The target is a SET domain-containing protein from Chloroflexota.

Target sequence: MVIGDVAVHDAGRKGKGVFALRDFRKGEFIFRRRHGKVVTVSQIRSLSAEDRRHLCELDRKKSAVLLPPGCFLNHSCEPNAMRSGVKVFAWRAIRRGDEITIDYRLNAFSGERSSCACGSASCTGTTTLDFFSLDRPTQRRYLPYAPQFIRREYRARKSDAGVKRTTPASLRGSDQPTRSASSSARRS

Starting minibinder sequence: MDFDEAKRLLKKAKKYKDDPELFKFYAEELENELEDNPSELIAIQDNEEAYDEYLKLMDEADDAIDR

All structures and outcomes here are computed predictions, and no binding was measured.

## Design 1: L41M+L55K

With L41M+L55K, the modelled interface deteriorates. Binder Met41 keeps leucine's contacts with target Pro144 and Tyr145, but Lys55 retains only Arg140, giving up Pro144. The binder shifts, and its Tyr51 also leaves Pro144, so poorer coverage of this proline may be the cost.

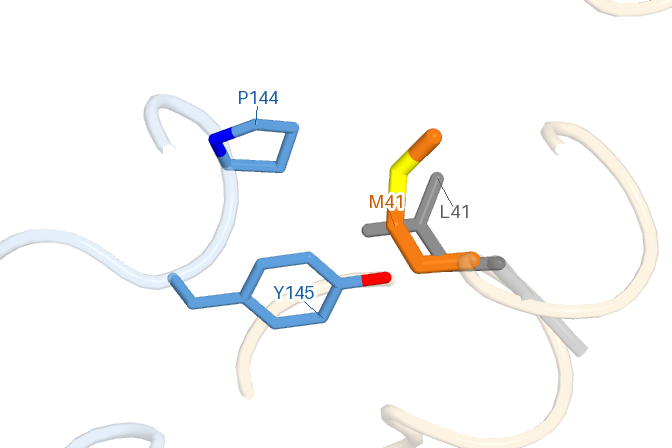
L41M beside target Pro144 and Tyr145, with the old side chain gray, the new one orange and target residues blue. Only one of the repeated predictions is pictured each time, with dashes for its possible hydrogen bonds; the text goes by what most predictions agree on, which may be fewer bonds.

## Design 2: E48Y+Y54E

E48Y+Y54E scores far below the running best, still the starting design, and the binder cannot be placed reliably. In its fourth helix, Glu48 formed a salt bridge with target Arg140 and Tyr54 rested on target Pro144. The edits remove both the charge and the ring that suited those partners.

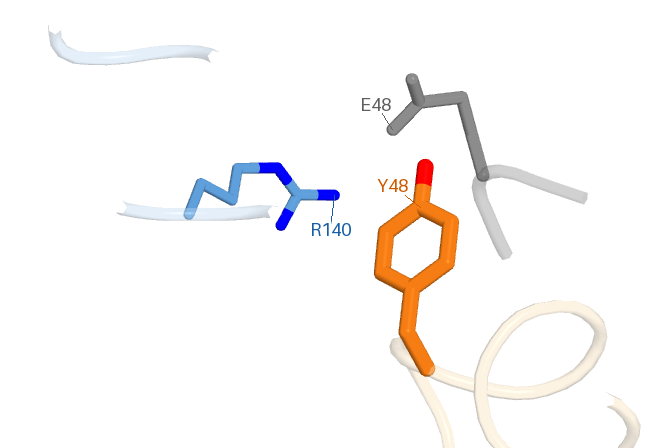
E48Y near target Arg140, overlaid on the earlier design's pose.

## Design 3: E31K+R67Q

E31K+R67Q is predicted to be helpful and becomes the running best. Binder Glu31 only grazed target Gln148, and neither new residue makes a lasting contact. Elsewhere, binder Asp59 gains a salt bridge to target Arg155 and Asp62 meets target Gln148, so the benefit seems indirect.

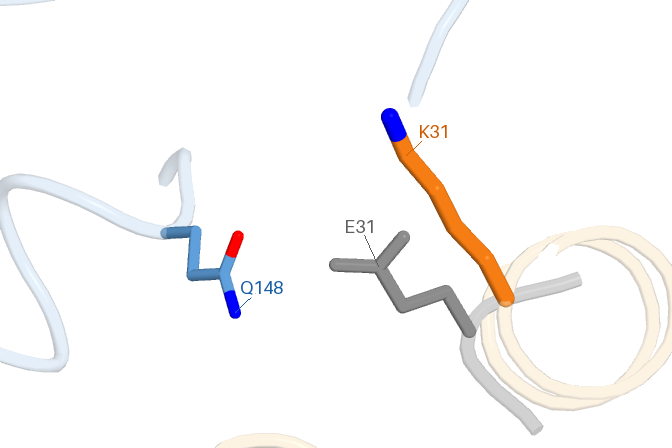
E31K near target Gln148.

## Design 4: D36N+S39A+I65D

D36N+S39A+I65D scores below the running best. The binder's salt bridge from position 36 to target Lys87 becomes a hydrogen bond, and Ala39 touches target Gly27 without serine's hydrogen bond to its backbone. Position 65 loses a marginal contact with target Gln148. Weaker polar pairing is a plausible cause.

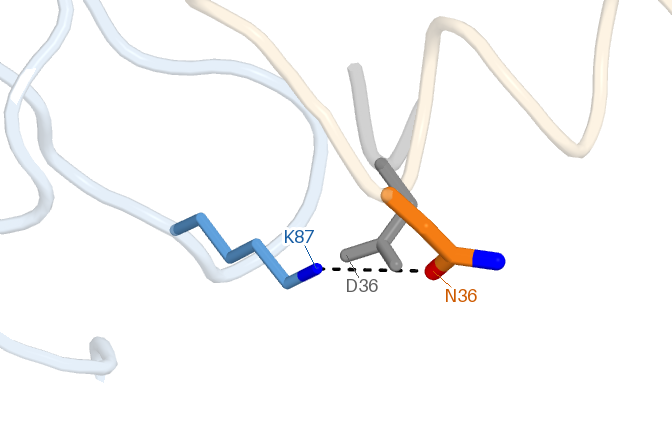
D36N beside target Lys87.

## Design 5: D36E+Y51A

D36E+Y51A is predicted to be harmful. Binder Glu36 preserves the salt bridge to target Lys87. Tyr51, however, covered target Arg140 and Pro144 and hydrogen-bonded to the backbone of Arg140 and Arg141, whereas alanine hardly reaches Pro144. The lost bulk probably matters more.

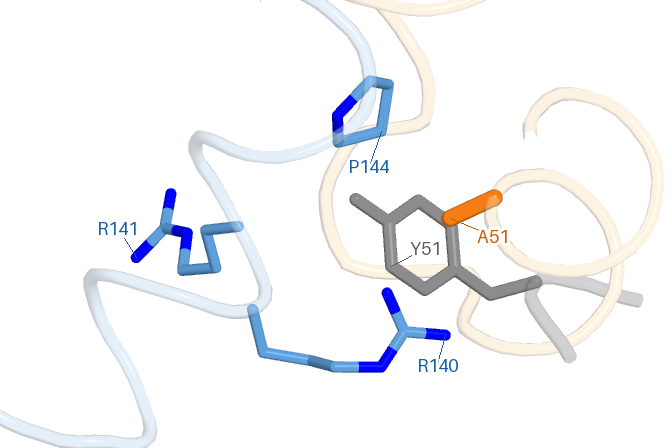
Y51A with target Arg140, Arg141 and Pro144.

## Design 6: E48Q+L55K

The modelled interface deteriorates sharply under E48Q+L55K, leaving no dependable placement. Binder Glu48 only brushed target Arg140 in the running best, while Leu55 lay against Arg140 and Pro144. Removing an acid and adding a lysine beside this arginine may create repulsion.

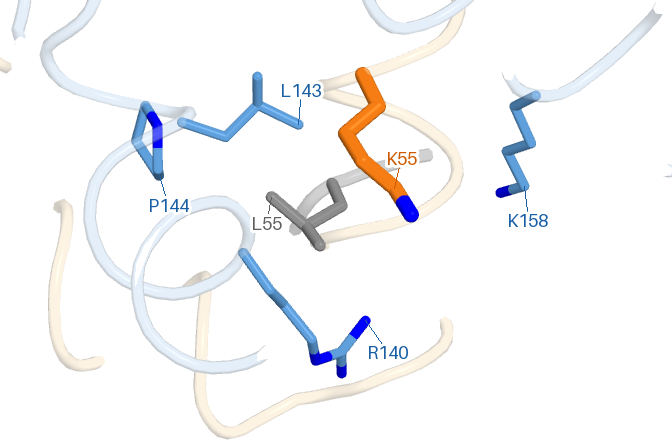
L55K overlaid on the earlier design's pose, with target Arg140, Leu143, Pro144 and Lys158.

## Design 7: A27L+E35Q+D59A

A27L+E35Q+D59A scores below the running best. Binder position 27 stays out of contact, and Gln35 keeps the backbone hydrogen bond to target Ser84 but loses Gly85. Ala59 cannot maintain aspartate's salt bridge to target Arg155, a likely source of the decline.

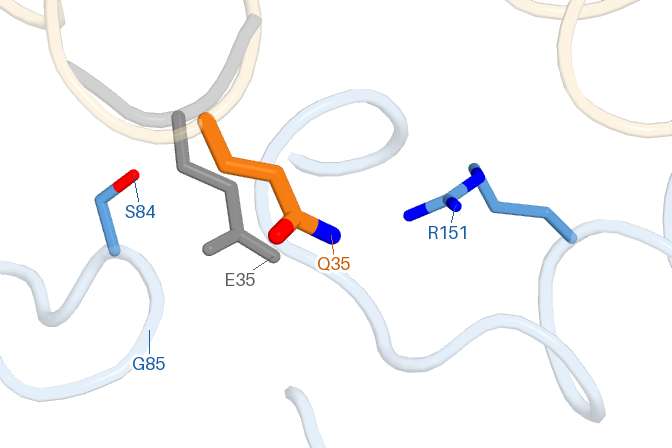
E35Q with target Ser84, Gly85 and Arg151.

## Design 8: E35D+I42V+E48M

E35D+I42V+E48M is predicted to be very harmful, and the binder's position becomes uncertain. Its Glu35 contacted target Ser84 and Gly85, and its Ile42 sat against target Lys26, Phe89 and Trp91. Shorter side chains may fit these sites poorly, while Met48 removes a charge near target Arg140.

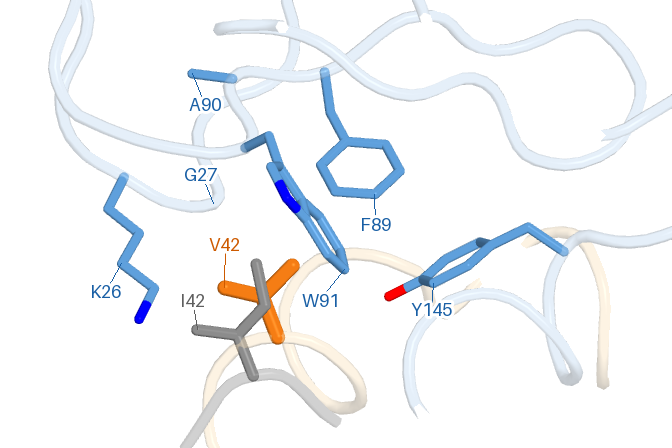
I42V with target Lys26, Gly27, Phe89, Ala90, Trp91 and Tyr145.

## Design 9: Y54K+D62E

Y54K+D62E falls far below the running best, with no well-defined complex. Lysine replaces the binder's ring on target Pro144 with a positive charge near several target arginines. Glu62 keeps the charge with which Asp62 engaged target Arg151, though its extra length may not fit.

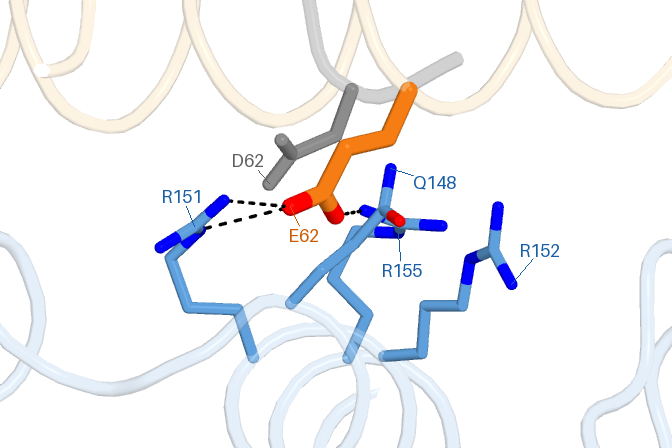
D62E with target Gln148, Arg151, Arg152 and Arg155.

## Design 10: D52E+Y54D+D63E

With D52E+Y54D+D63E, the modelled interface deteriorates greatly and no reliable arrangement emerges. Binder Asp52 and Asp63 paired with target Arg140 and Arg155, respectively, and both edits conserve charge. Suspicion therefore falls on the loss of binder Tyr54 from target Pro144, although it is not tested alone.

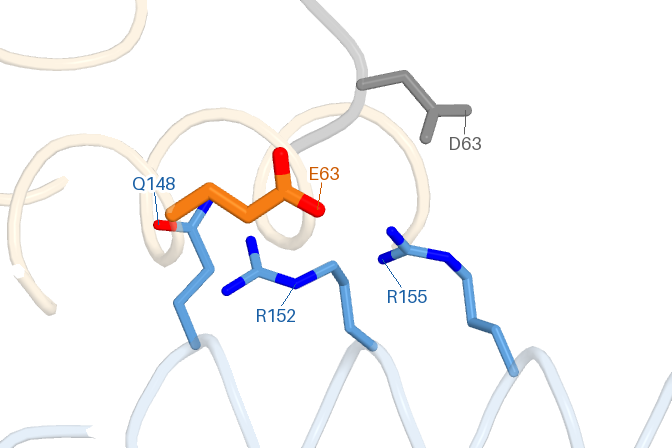
D63E overlaid on the earlier design's pose, with target Gln148, Arg152 and Arg155.

## Design 11: D52A+M58E

D52A+M58E is predicted to be strongly harmful, and the binder finds no settled position. Ala52 cannot form aspartate's salt bridge to target Arg140. Binder Met58 lay against target Leu143, Pro144 and Arg151, a partly nonpolar surface that probably suits glutamate poorly.

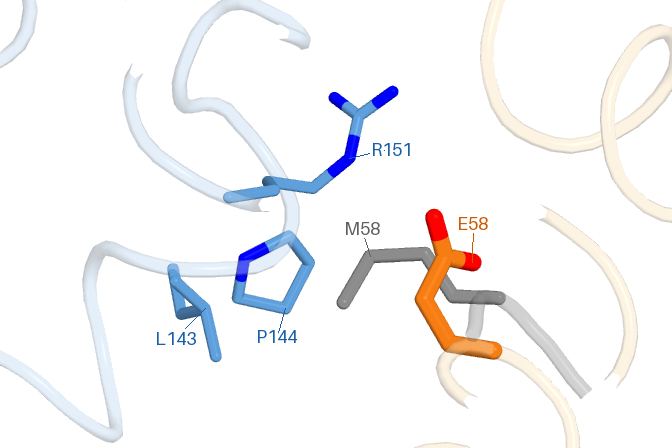
M58E with target Leu143, Pro144 and Arg151.

## Design 12: L30A+E35Q

The modelled interface improves with L30A+E35Q, and both edits carry forward. Binder position 30 makes no lasting contact before or after. Gln35 hydrogen-bonds to target Ser84 through its side chain instead of its backbone, and binder Asp36 and Ser39 gain backbone hydrogen bonds to target Lys87 and Gly27. Other contacts disappear, and E35Q also appeared in design 7, so the cause is unclear.

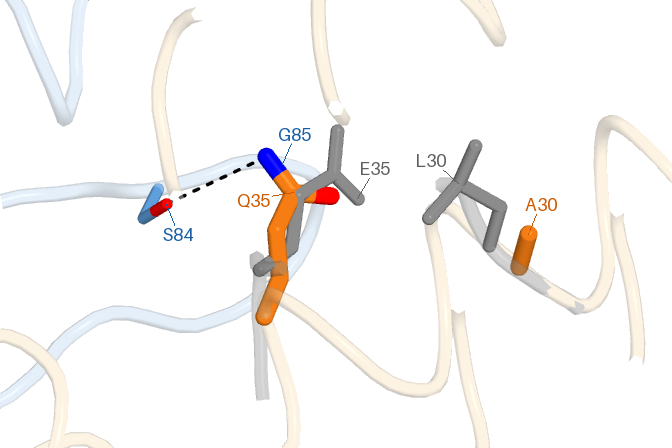
E35Q and L30A, with target Ser84 and Gly85.

## Design 13: Q45W+Y54T+D63E

Q45W+Y54T+D63E scores far below the running best. Trp45, in a binder loop, reaches target Trp91 and keeps Arg141 but loses the hydrogen bond to Tyr145. Thr54 abandons target Pro144, and Glu63 loses salt bridges to target Arg152 and Arg155. Every design that replaces binder Tyr54 fares much worse, suggesting that its ring matters.

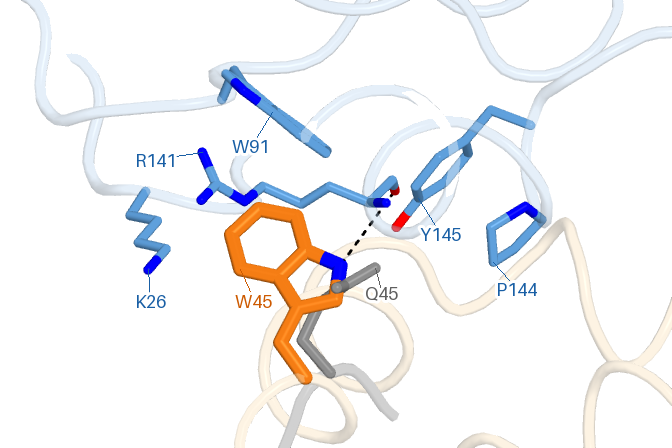
Q45W with target Lys26, Trp91, Arg141, Pro144 and Tyr145.

## Design 14: Y51I+M58L+D63E

Y51I+M58L+D63E is predicted to be helpful, giving a new running best. Binder Ile51 gives up target Arg140 but stays on Pro144, Leu58 keeps target Arg151, and Glu63 retains only the salt bridge to target Arg152. Binder Leu41 returns to Pro144, and Lys31 no longer sits close to the like-charged Arg151. Better nonpolar fit and less repulsion may explain the gain.

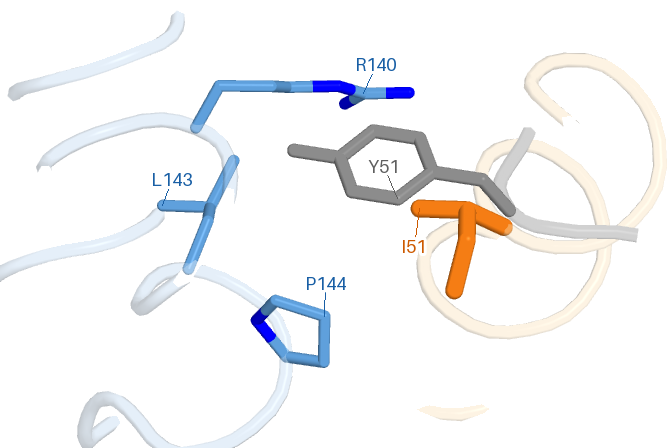
Y51I with target Arg140, Leu143 and Pro144.

## Design 15: I51W+D62K

Under I51W+D62K, the modelled interface deteriorates severely and the binder's placement is unresolved. Tryptophan may crowd target Pro144, where binder Ile51 fitted. Lys62 reverses the charge that paired with target Arg151, probably turning attraction into repulsion.

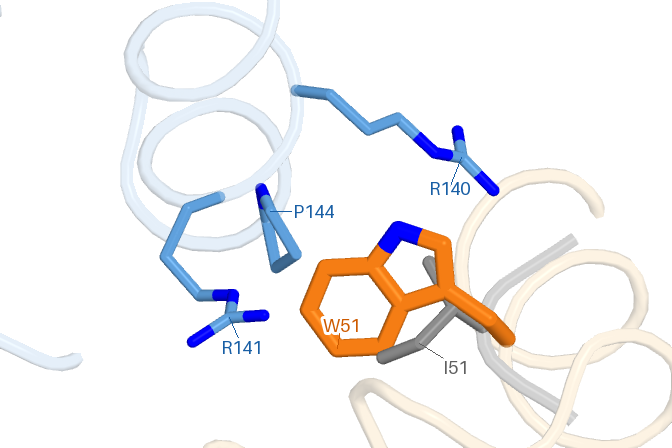
I51W overlaid on the earlier design's pose, with target Arg140, Arg141 and Pro144.

## Design 16: L41N+E48D

L41N+E48D scores far below the running best. Binder Asn41 hydrogen-bonds to target Ser84 and Tyr145 but leaves Pro144, as does binder Ile51. The shorter Asp48 loses the salt bridge to target Arg140. The new hydrogen bonds apparently do not compensate.

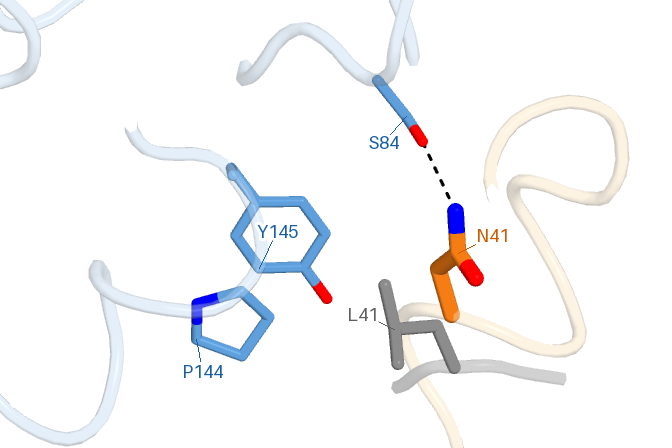
L41N with target Ser84, Pro144 and Tyr145.

## What the predictions favor

Design 14 is the overall best, carrying L30A+E31K+E35Q+Y51I+M58L+D63E+R67Q. It scores far above the start, and its interface is predicted with confidence.

Final sequence: MDFDEAKRLLKKAKKYKDDPELFKFYAEEAKNELQDNPSELIAIQDNEEAIDEYLKLLDEADEAIDQ

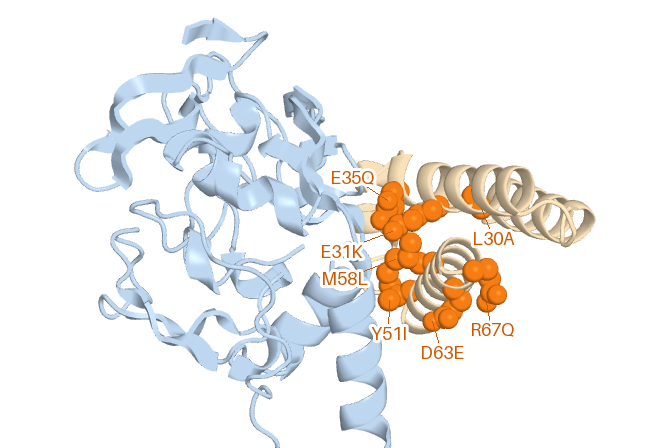
The final complex, with the target pale blue, the binder pale orange and side chains that differ from the start as orange spheres.

The predictions favor a nonpolar center flanked by acids, although edits always came in groups and individual roles remain inferences. Binder Leu41, Ile51, Tyr54 and Leu55 cover target Pro144, with Leu58 nearby against target Arg151. Binder Pro38 and Ile42 cover target Phe89.

Around this center, binder Asp46 pairs with target Arg141, Glu48 and Asp52 with Arg140, and Asp59, Asp62, Glu63 and Asp66 with the cluster of Arg151, Arg152 and Arg155. At the other edge, binder Gln35 hydrogen-bonds through its backbone to target Ser84, and Asp36 pairs with target Lys87.

The predictions argue most consistently against replacing binder Tyr54 or Glu48, even with aspartate at 48. They also disfavor lysine at 55 or 62, alanine or tryptophan at 51, polar or charged replacements at 41 or 58, and removing the acids that face the target's basic residues.